The binder covers a patch where helices meet strands on a nuclear transport factor 2 family protein from Maribacter. The patch holds a cluster of hydrophobic side chains, with arginines on the nearby strands and polar helix and loop residues around them.

Target sequence: MRRLFTTILLVSFLCSFSQTQEEAVKNTVDSFFESFHGRDAKGMQKWIHKDAVLRRTAPNENGIQALRVQNFDDLINGVASIPETTLFEEKLLSYTVQVDGPLAHVWTPYEFWMDNKLHHAGANSIQLFLEDGVWKIIYLVDSRTVEGATD

The binder is a nanobody, numbered sequentially along its chain, and starts as: QVQLVESGGGPVEAGGSLRLSCAASGRSDDVVAMAWFRQAPGKEREFLSVLKFYSDSTSIADSVKGRFTMSRDPAKITVYLQMNGLKPEDTAVYYCAASDDIFVDKWDRPEAYYDWGQGTQVTVSS

All structures and outcomes here are computed predictions, and none comes from a binding experiment. Each candidate adds mutations to the template, the best design so far, and is compared with it. Mutated residues always belong to the binder.

Q: In CDR3, D105 hydrogen-bonds to target N77 but lies against the similarly charged D74, while binder Y114 rests on target R68. Could D105Y+Y114F weaken the interaction?

A: Unlikely; predicted binding stays similar, and the template is unchanged. Y105 lies along target D74, N77 and G78, and F114 still meets target R68. Relief from charge repulsion may be offset by the lost hydrogen bond or by the second mutation.

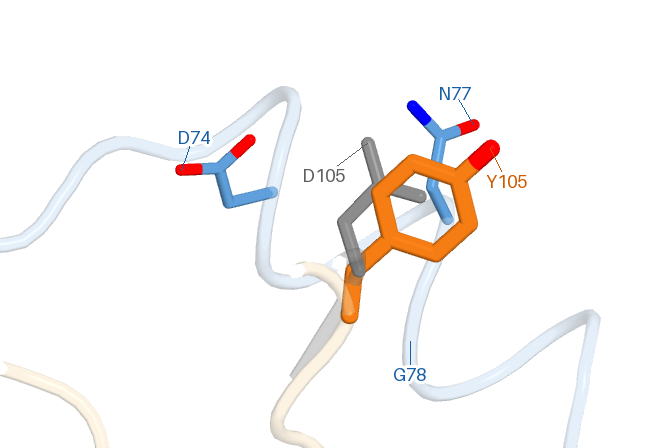
D105Y beside target D74, N77 and G78, with the old side chain gray, the new one orange and target residues blue. Throughout, dashed lines are the polar contacts of just the one model drawn; the discussion ignores those that don't recur across predictions.

Q: Y54 in CDR2 touches target P83 and T86. In CDR3, D100 forms salt bridges with target R68 and R144, and D105 sits by target D74 and N77. Is Y54G+D100S+D105E going to bind worse?

A: Yes, far worse in the prediction. No reliable pose emerges, so any reason rests on chemistry alone: glycine gives up a ring, serine cannot form salt bridges, and glutamate keeps a negative charge near target D74.

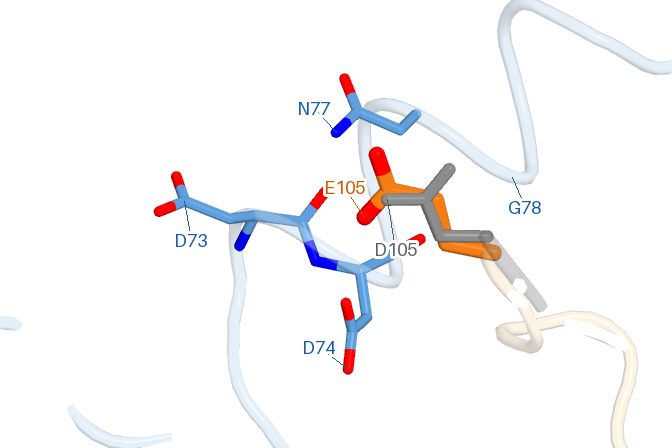
D105E laid onto the template's pose, with target D73, D74, N77 and G78.

Q: V104 in CDR3 only grazes target D74, G78 and S81, while D105 contacts target D74 and N77. Would you keep V104T+D105Y or drop it?

A: Keep it; predicted binding improves, and it becomes the template. T104 grazes target G78, Y105 covers target D74, N77 and G78, and binder K106 gains a salt bridge to D74. Removing the neighboring acid plausibly favors that pairing. Still, D105Y brings no gain alongside Y114F, so it cannot take sole credit.

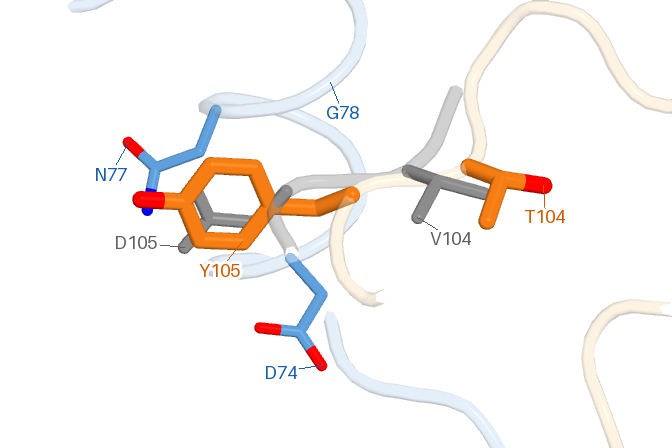
V104T+D105Y with target D74, N77 and G78.

Q: F103 in CDR3 sits among target F36, L75, V79, I82, F88 and F112, and Y114 leans on target R68. How does F103V+Y114L look for binding?

A: Poor; modelled binding deteriorates sharply. L114 still touches target R68, but V103 reaches only target F36, L75 and V79. Valine is probably too small to fill this hydrophobic pocket, though the second mutation may contribute.

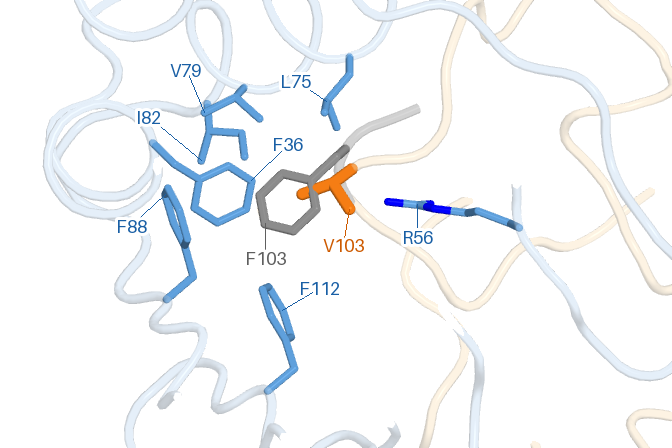
F103V among target F36, L75, V79, I82, F88 and F112.

Q: F103 occupies that pocket, and Y105 lies on the target helix at D74, N77 and G78. Would F103E+Y105L bind less well than the template?

A: Yes, it is predicted to bind less well. L105 keeps the same helix partners, while E103 loses target I82, F88 and F112. Placing a charge among nonpolar side chains is a likely cost.

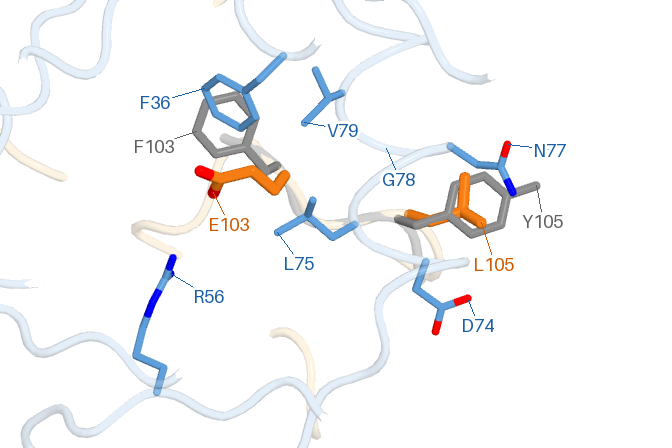
F103E+Y105L with target F36, D74, L75, N77, G78 and V79.

Q: Y54 touches target P83 and has a backbone hydrogen bond to T86, F103 fills the pocket, and Y114 meets target R68. Could Y54D+F103L+Y114F weaken the interaction?

A: Yes, it is expected to weaken it. D54 hardly reaches its old partners, and L103 retains only target F36 and L75. F114 keeps target R68 and adds a backbone hydrogen bond with E61, while several CDR1 contacts rearrange. The loss of aromatic packing at 54 and 103 probably outweighs the additions.

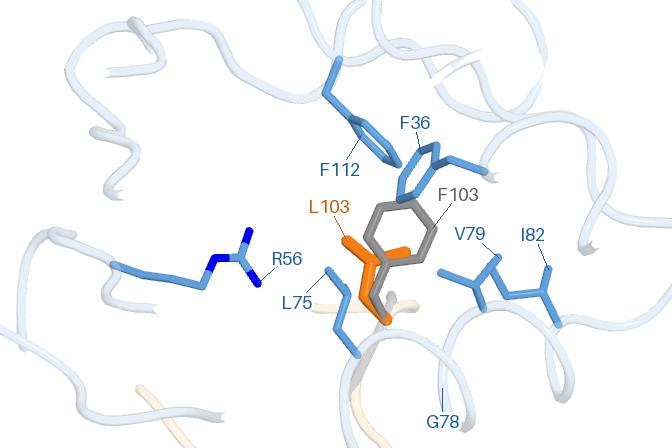
F103L with target F36, L75, V79, I82 and F112.

Q: In CDR1, S28 has no steady contact and D29 grazes target K117. K106 in CDR3 forms a salt bridge with target D74. Is S28T+D29S+K106H going to bind worse?

A: No, better by prediction, and all three mutations join the template. S29 hydrogen-bonds to the backbone of target A149, H106 holds target D74 by a hydrogen bond, and T28 stays uninvolved. The small hydroxyl side chain at 29 may suit the target loop, but its effect is not isolated.

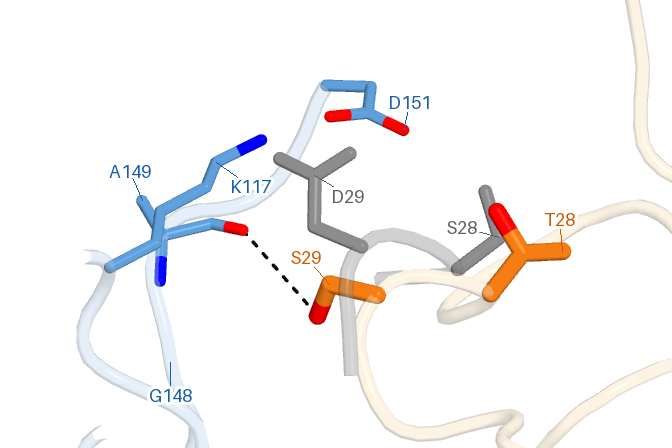
S28T+D29S with target K117, G148, A149 and D151.

Q: R27 in CDR1 forms a salt bridge with target E147, and Y54 rests on target P83 and T86. Would you keep R27P+Y54R or drop it?

A: Drop it; computed binding suffers. P27 touches target T150 instead. R54 meets target T86 and M114 and pairs with target D115, but binder D30, V32 and S55 each lose a contact. The new salt bridge apparently fails to repay the disturbance to both loops.

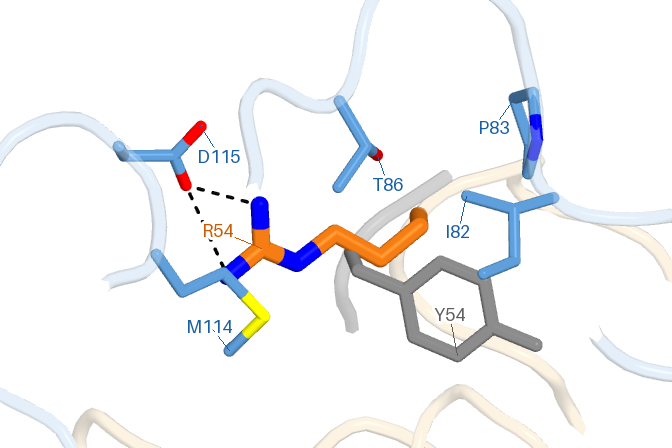
Y54R with target P83, T86, M114 and D115.

Q: S29 bonds to the backbone of target A149, and Y114 lies against target R68. How does S29Y+Y114A look for binding?

A: Unremarkable, with predicted binding about unchanged, so the template stays. Y29 rests on target E147, while A114 only brushes target N60, E61 and R68. Either the old contacts matter little or the new packing compensates for them.

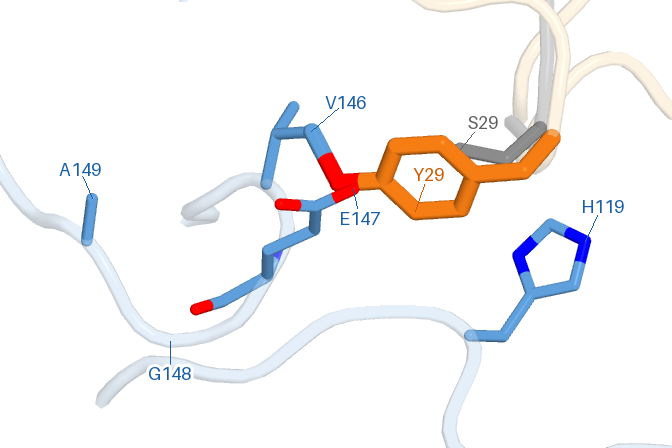
S29Y with target H119, E147, G148 and A149.

Q: F103 sits in the pocket, Y105 on the target helix, and Y114 on target R68. Would F103L+Y105K+Y114S bind less well than the template?

A: Yes, far less well in the model. The binder cannot be placed with confidence, so there are no contacts to explain the result. Removing three aromatic rings from CDR3 plausibly takes away too much packing surface.

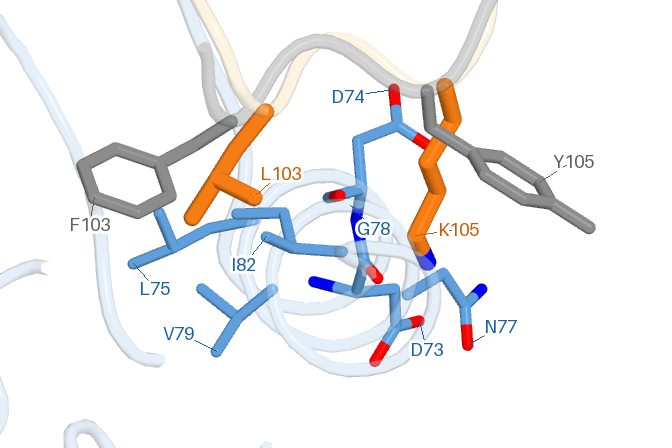
F103L+Y105K laid onto the template's pose, with target D74, L75, N77, V79 and I82.

Q: D101 in CDR3 forms a salt bridge with target R56 and a hydrogen bond with Q70. Y105 covers the target helix, and Y114 touches target R68. Could D101F+Y105R+Y114M weaken the interaction?

A: Yes, a large weakening is predicted. F101 touches the same partners without the polar bonds, and R105 keeps only target N77. The methionine still meets target R68, and binder D30 gains a salt bridge to target R144. The lost charge pair and reduced helix coverage are both plausible causes.

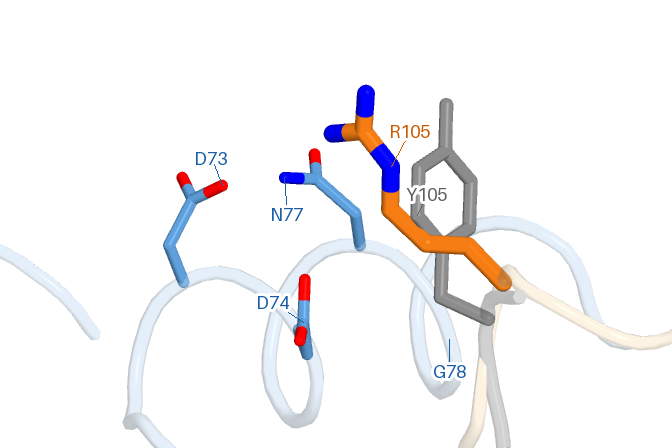
Y105R with target D73, D74, N77 and G78.

Q: S29 bonds to target A149, D100 pairs with target R68 and R144, and Y105 spans target D74, N77 and G78. Is S29E+D100Y+Y105A going to bind worse?

A: Yes, it is computed to be far worse. Y100 stays against target R144 but forms neither salt bridge, E29 merely brushes target H119, and A105 loses target G78. Binder R27 also loses its salt bridge. The target arginines probably need an acidic partner, consistent with the candidate containing D100S.

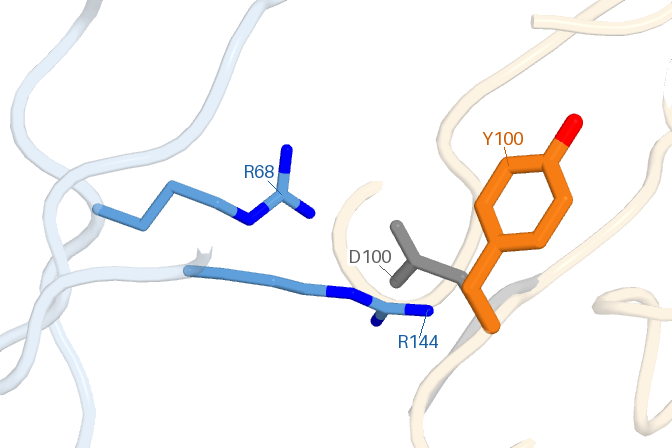
D100Y with target R68 and R144.

Q: R27 pairs with target E147, and S29 bonds to target A149. Would you keep R27G+S29G or drop it?

A: Either way; predicted binding hardly shifts, and the template is retained. Both glycines only skim the target, while binder D30 gains a salt bridge to target R144. These CDR1 side chains seem dispensable, perhaps because the loop finds a substitute contact.

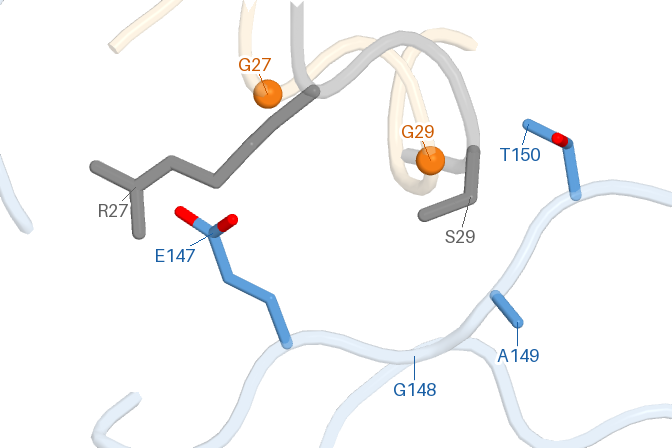
R27G+S29G with target E147, G148, A149 and T150.

Q: R27 contacts target E147, Y54 target P83 and T86, and Y114 target R68. How does R27W+Y54N+Y114F look for binding?

A: Poor; predicted binding deteriorates greatly. W27 lies on target E147 and T150 without a salt bridge, and F114 keeps target R68. N54 hydrogen-bonds to target T86, but both it and binder S55 lose target P83. Uncovering that proline may matter, though the contacts do not fully explain so large a drop.

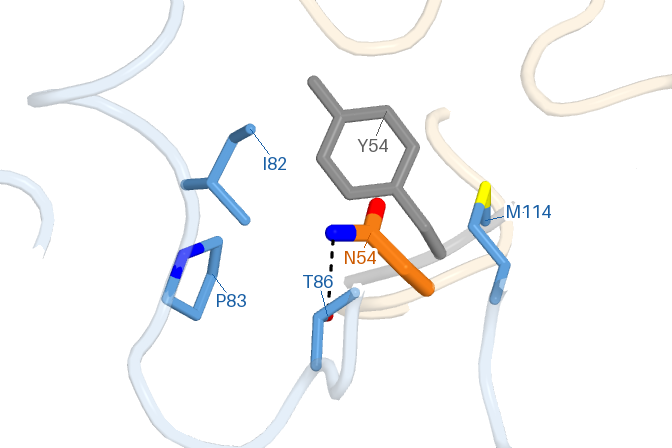
Y54N with target I82, P83, T86 and M114.

Q: Y54 rests on target P83 and T86, F103 fills the pocket, and Y105 lines the target helix. Would Y54K+F103L+Y105K bind less well than the template?

A: Yes, it is expected to bind far less well. The pose shifts: K54 has no stable partner, L103 meets target G78, V79 and I82, and K105 keeps only target D74. Several CDR1 contacts also vanish, suggesting that the rings together help seat the binder.

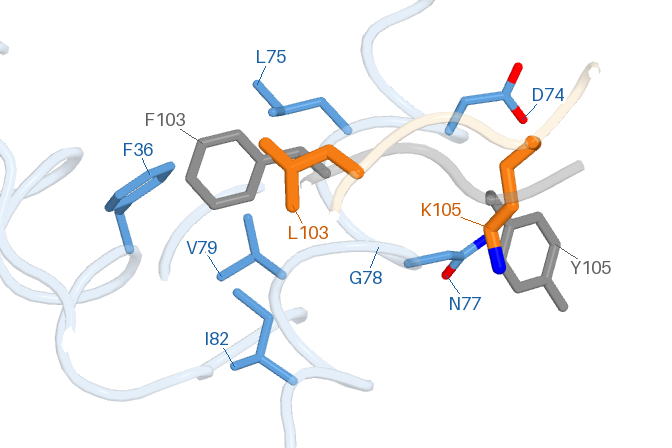
F103L+Y105K with target F36, D74, G78, V79 and I82.

Q: D30 in CDR1 touches target H119 and makes a backbone hydrogen bond to it. Y54 meets target P83 and T86, and A112 in CDR3 has no steady contact. Could D30G+Y54F+A112N weaken the interaction?

A: Unlikely; it is predicted to strengthen it, and this becomes the template. G30 keeps the backbone bond, F54 keeps its packing and backbone bond with target T86, and N112 finds no partner. The acid at 30 and hydroxyl at 54 therefore seem unnecessary. The contacts do not explain the gain, especially as F54 no longer rests on target P83 and binder R27 loses its salt bridge.

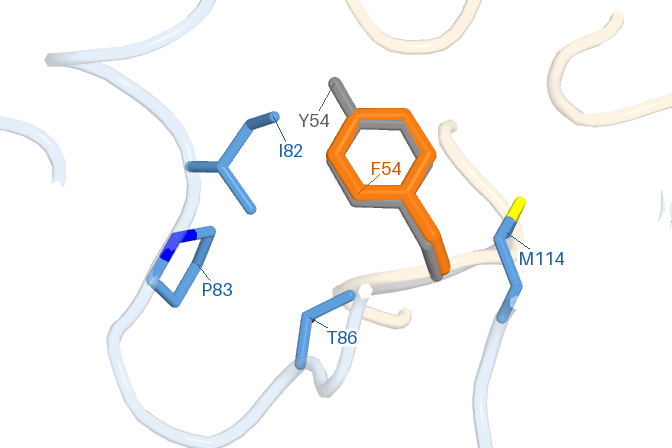
Y54F with target I82, P83, T86 and M114.

Q: S55 in CDR2 touches target P83, Y105 spans target D74, N77 and G78, and Y114 meets target R68. Is S55L+Y105H+Y114M going to bind worse?

A: Yes, far worse by prediction. The leucine and methionine keep the old partners, but H105 reaches only target N77, and binder D100 loses its salt bridge to target R68. Reduced helix coverage and the broken charge pair may both contribute.

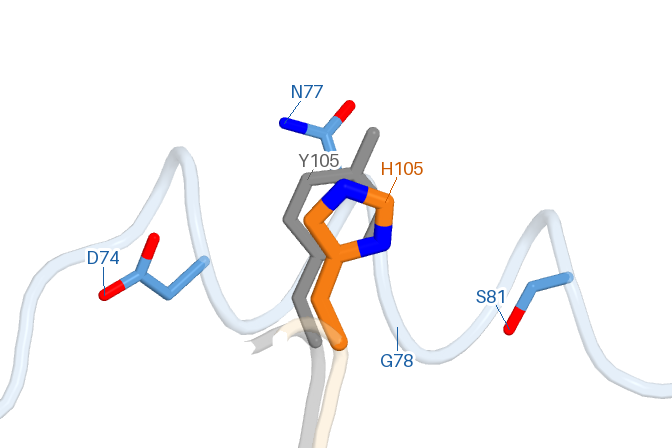
Y105H with target D74, N77, G78 and S81.

Q: F54 lies against target T86 and makes a backbone bond to it, while Y105 covers target D74, N77 and G78. Would you keep F54N+Y105W or drop it?

A: Drop it; modelled binding suffers. W105 keeps the helix contacts and adds target S81. N54 hydrogen-bonds to target T86 without packing against it, and binder S29, V32 and S55 lose contacts. Losing the ring at 54 is a likely cause, although tryptophan's bulk may also hurt.

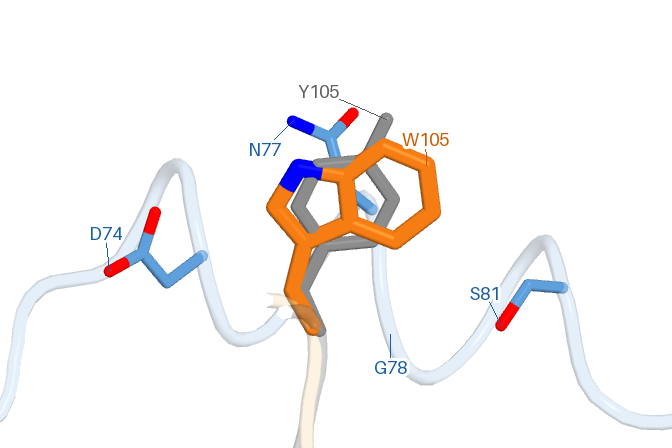
Y105W with target D74, N77, G78 and S81.

The best design carries S28T+D29S+D30G+Y54F+V104T+D105Y+K106H+A112N. It is predicted to bind far better than the start, with a confidently modelled interface.

Final sequence: QVQLVESGGGPVEAGGSLRLSCAASGRTSGVVAMAWFRQAPGKEREFLSVLKFFSDSTSIADSVKGRFTMSRDPAKITVYLQMNGLKPEDTAVYYCAASDDIFTYHWDRPENYYDWGQGTQVTVSS

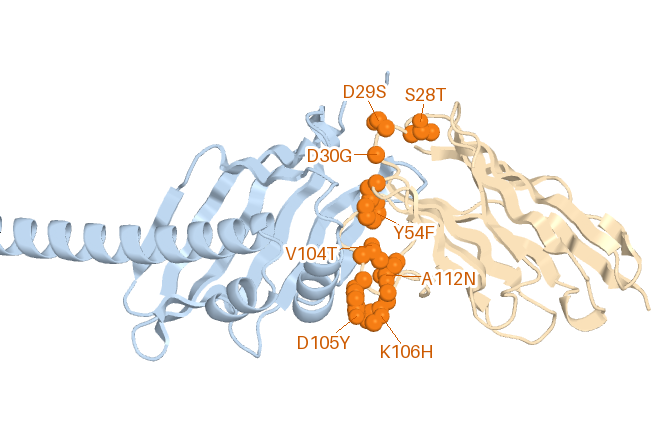
The final complex, with the target pale blue, the binder pale orange and side chains that differ from the start as orange spheres.

Because every candidate combines mutations, the lessons for single positions are inferences. The predictions favor a binder anchored by CDR3: phenylalanine at 103 to fill the hydrophobic pocket beside binder I102, aspartate at 100 for target R68 and R144, and aspartate at 101 for target R56. They favor tyrosine at 105 across the target helix, a polar partner for target D74 at 106, and an aromatic ring at 54 against target T86.

Positions 27, 29, 30 and 114 appear more tolerant, each accepting a small residue in at least one candidate. The predictions argue against shrinking or charging 103, removing the acids at 100 and 101, putting short or positively charged side chains at 105, and giving up the ring at 54.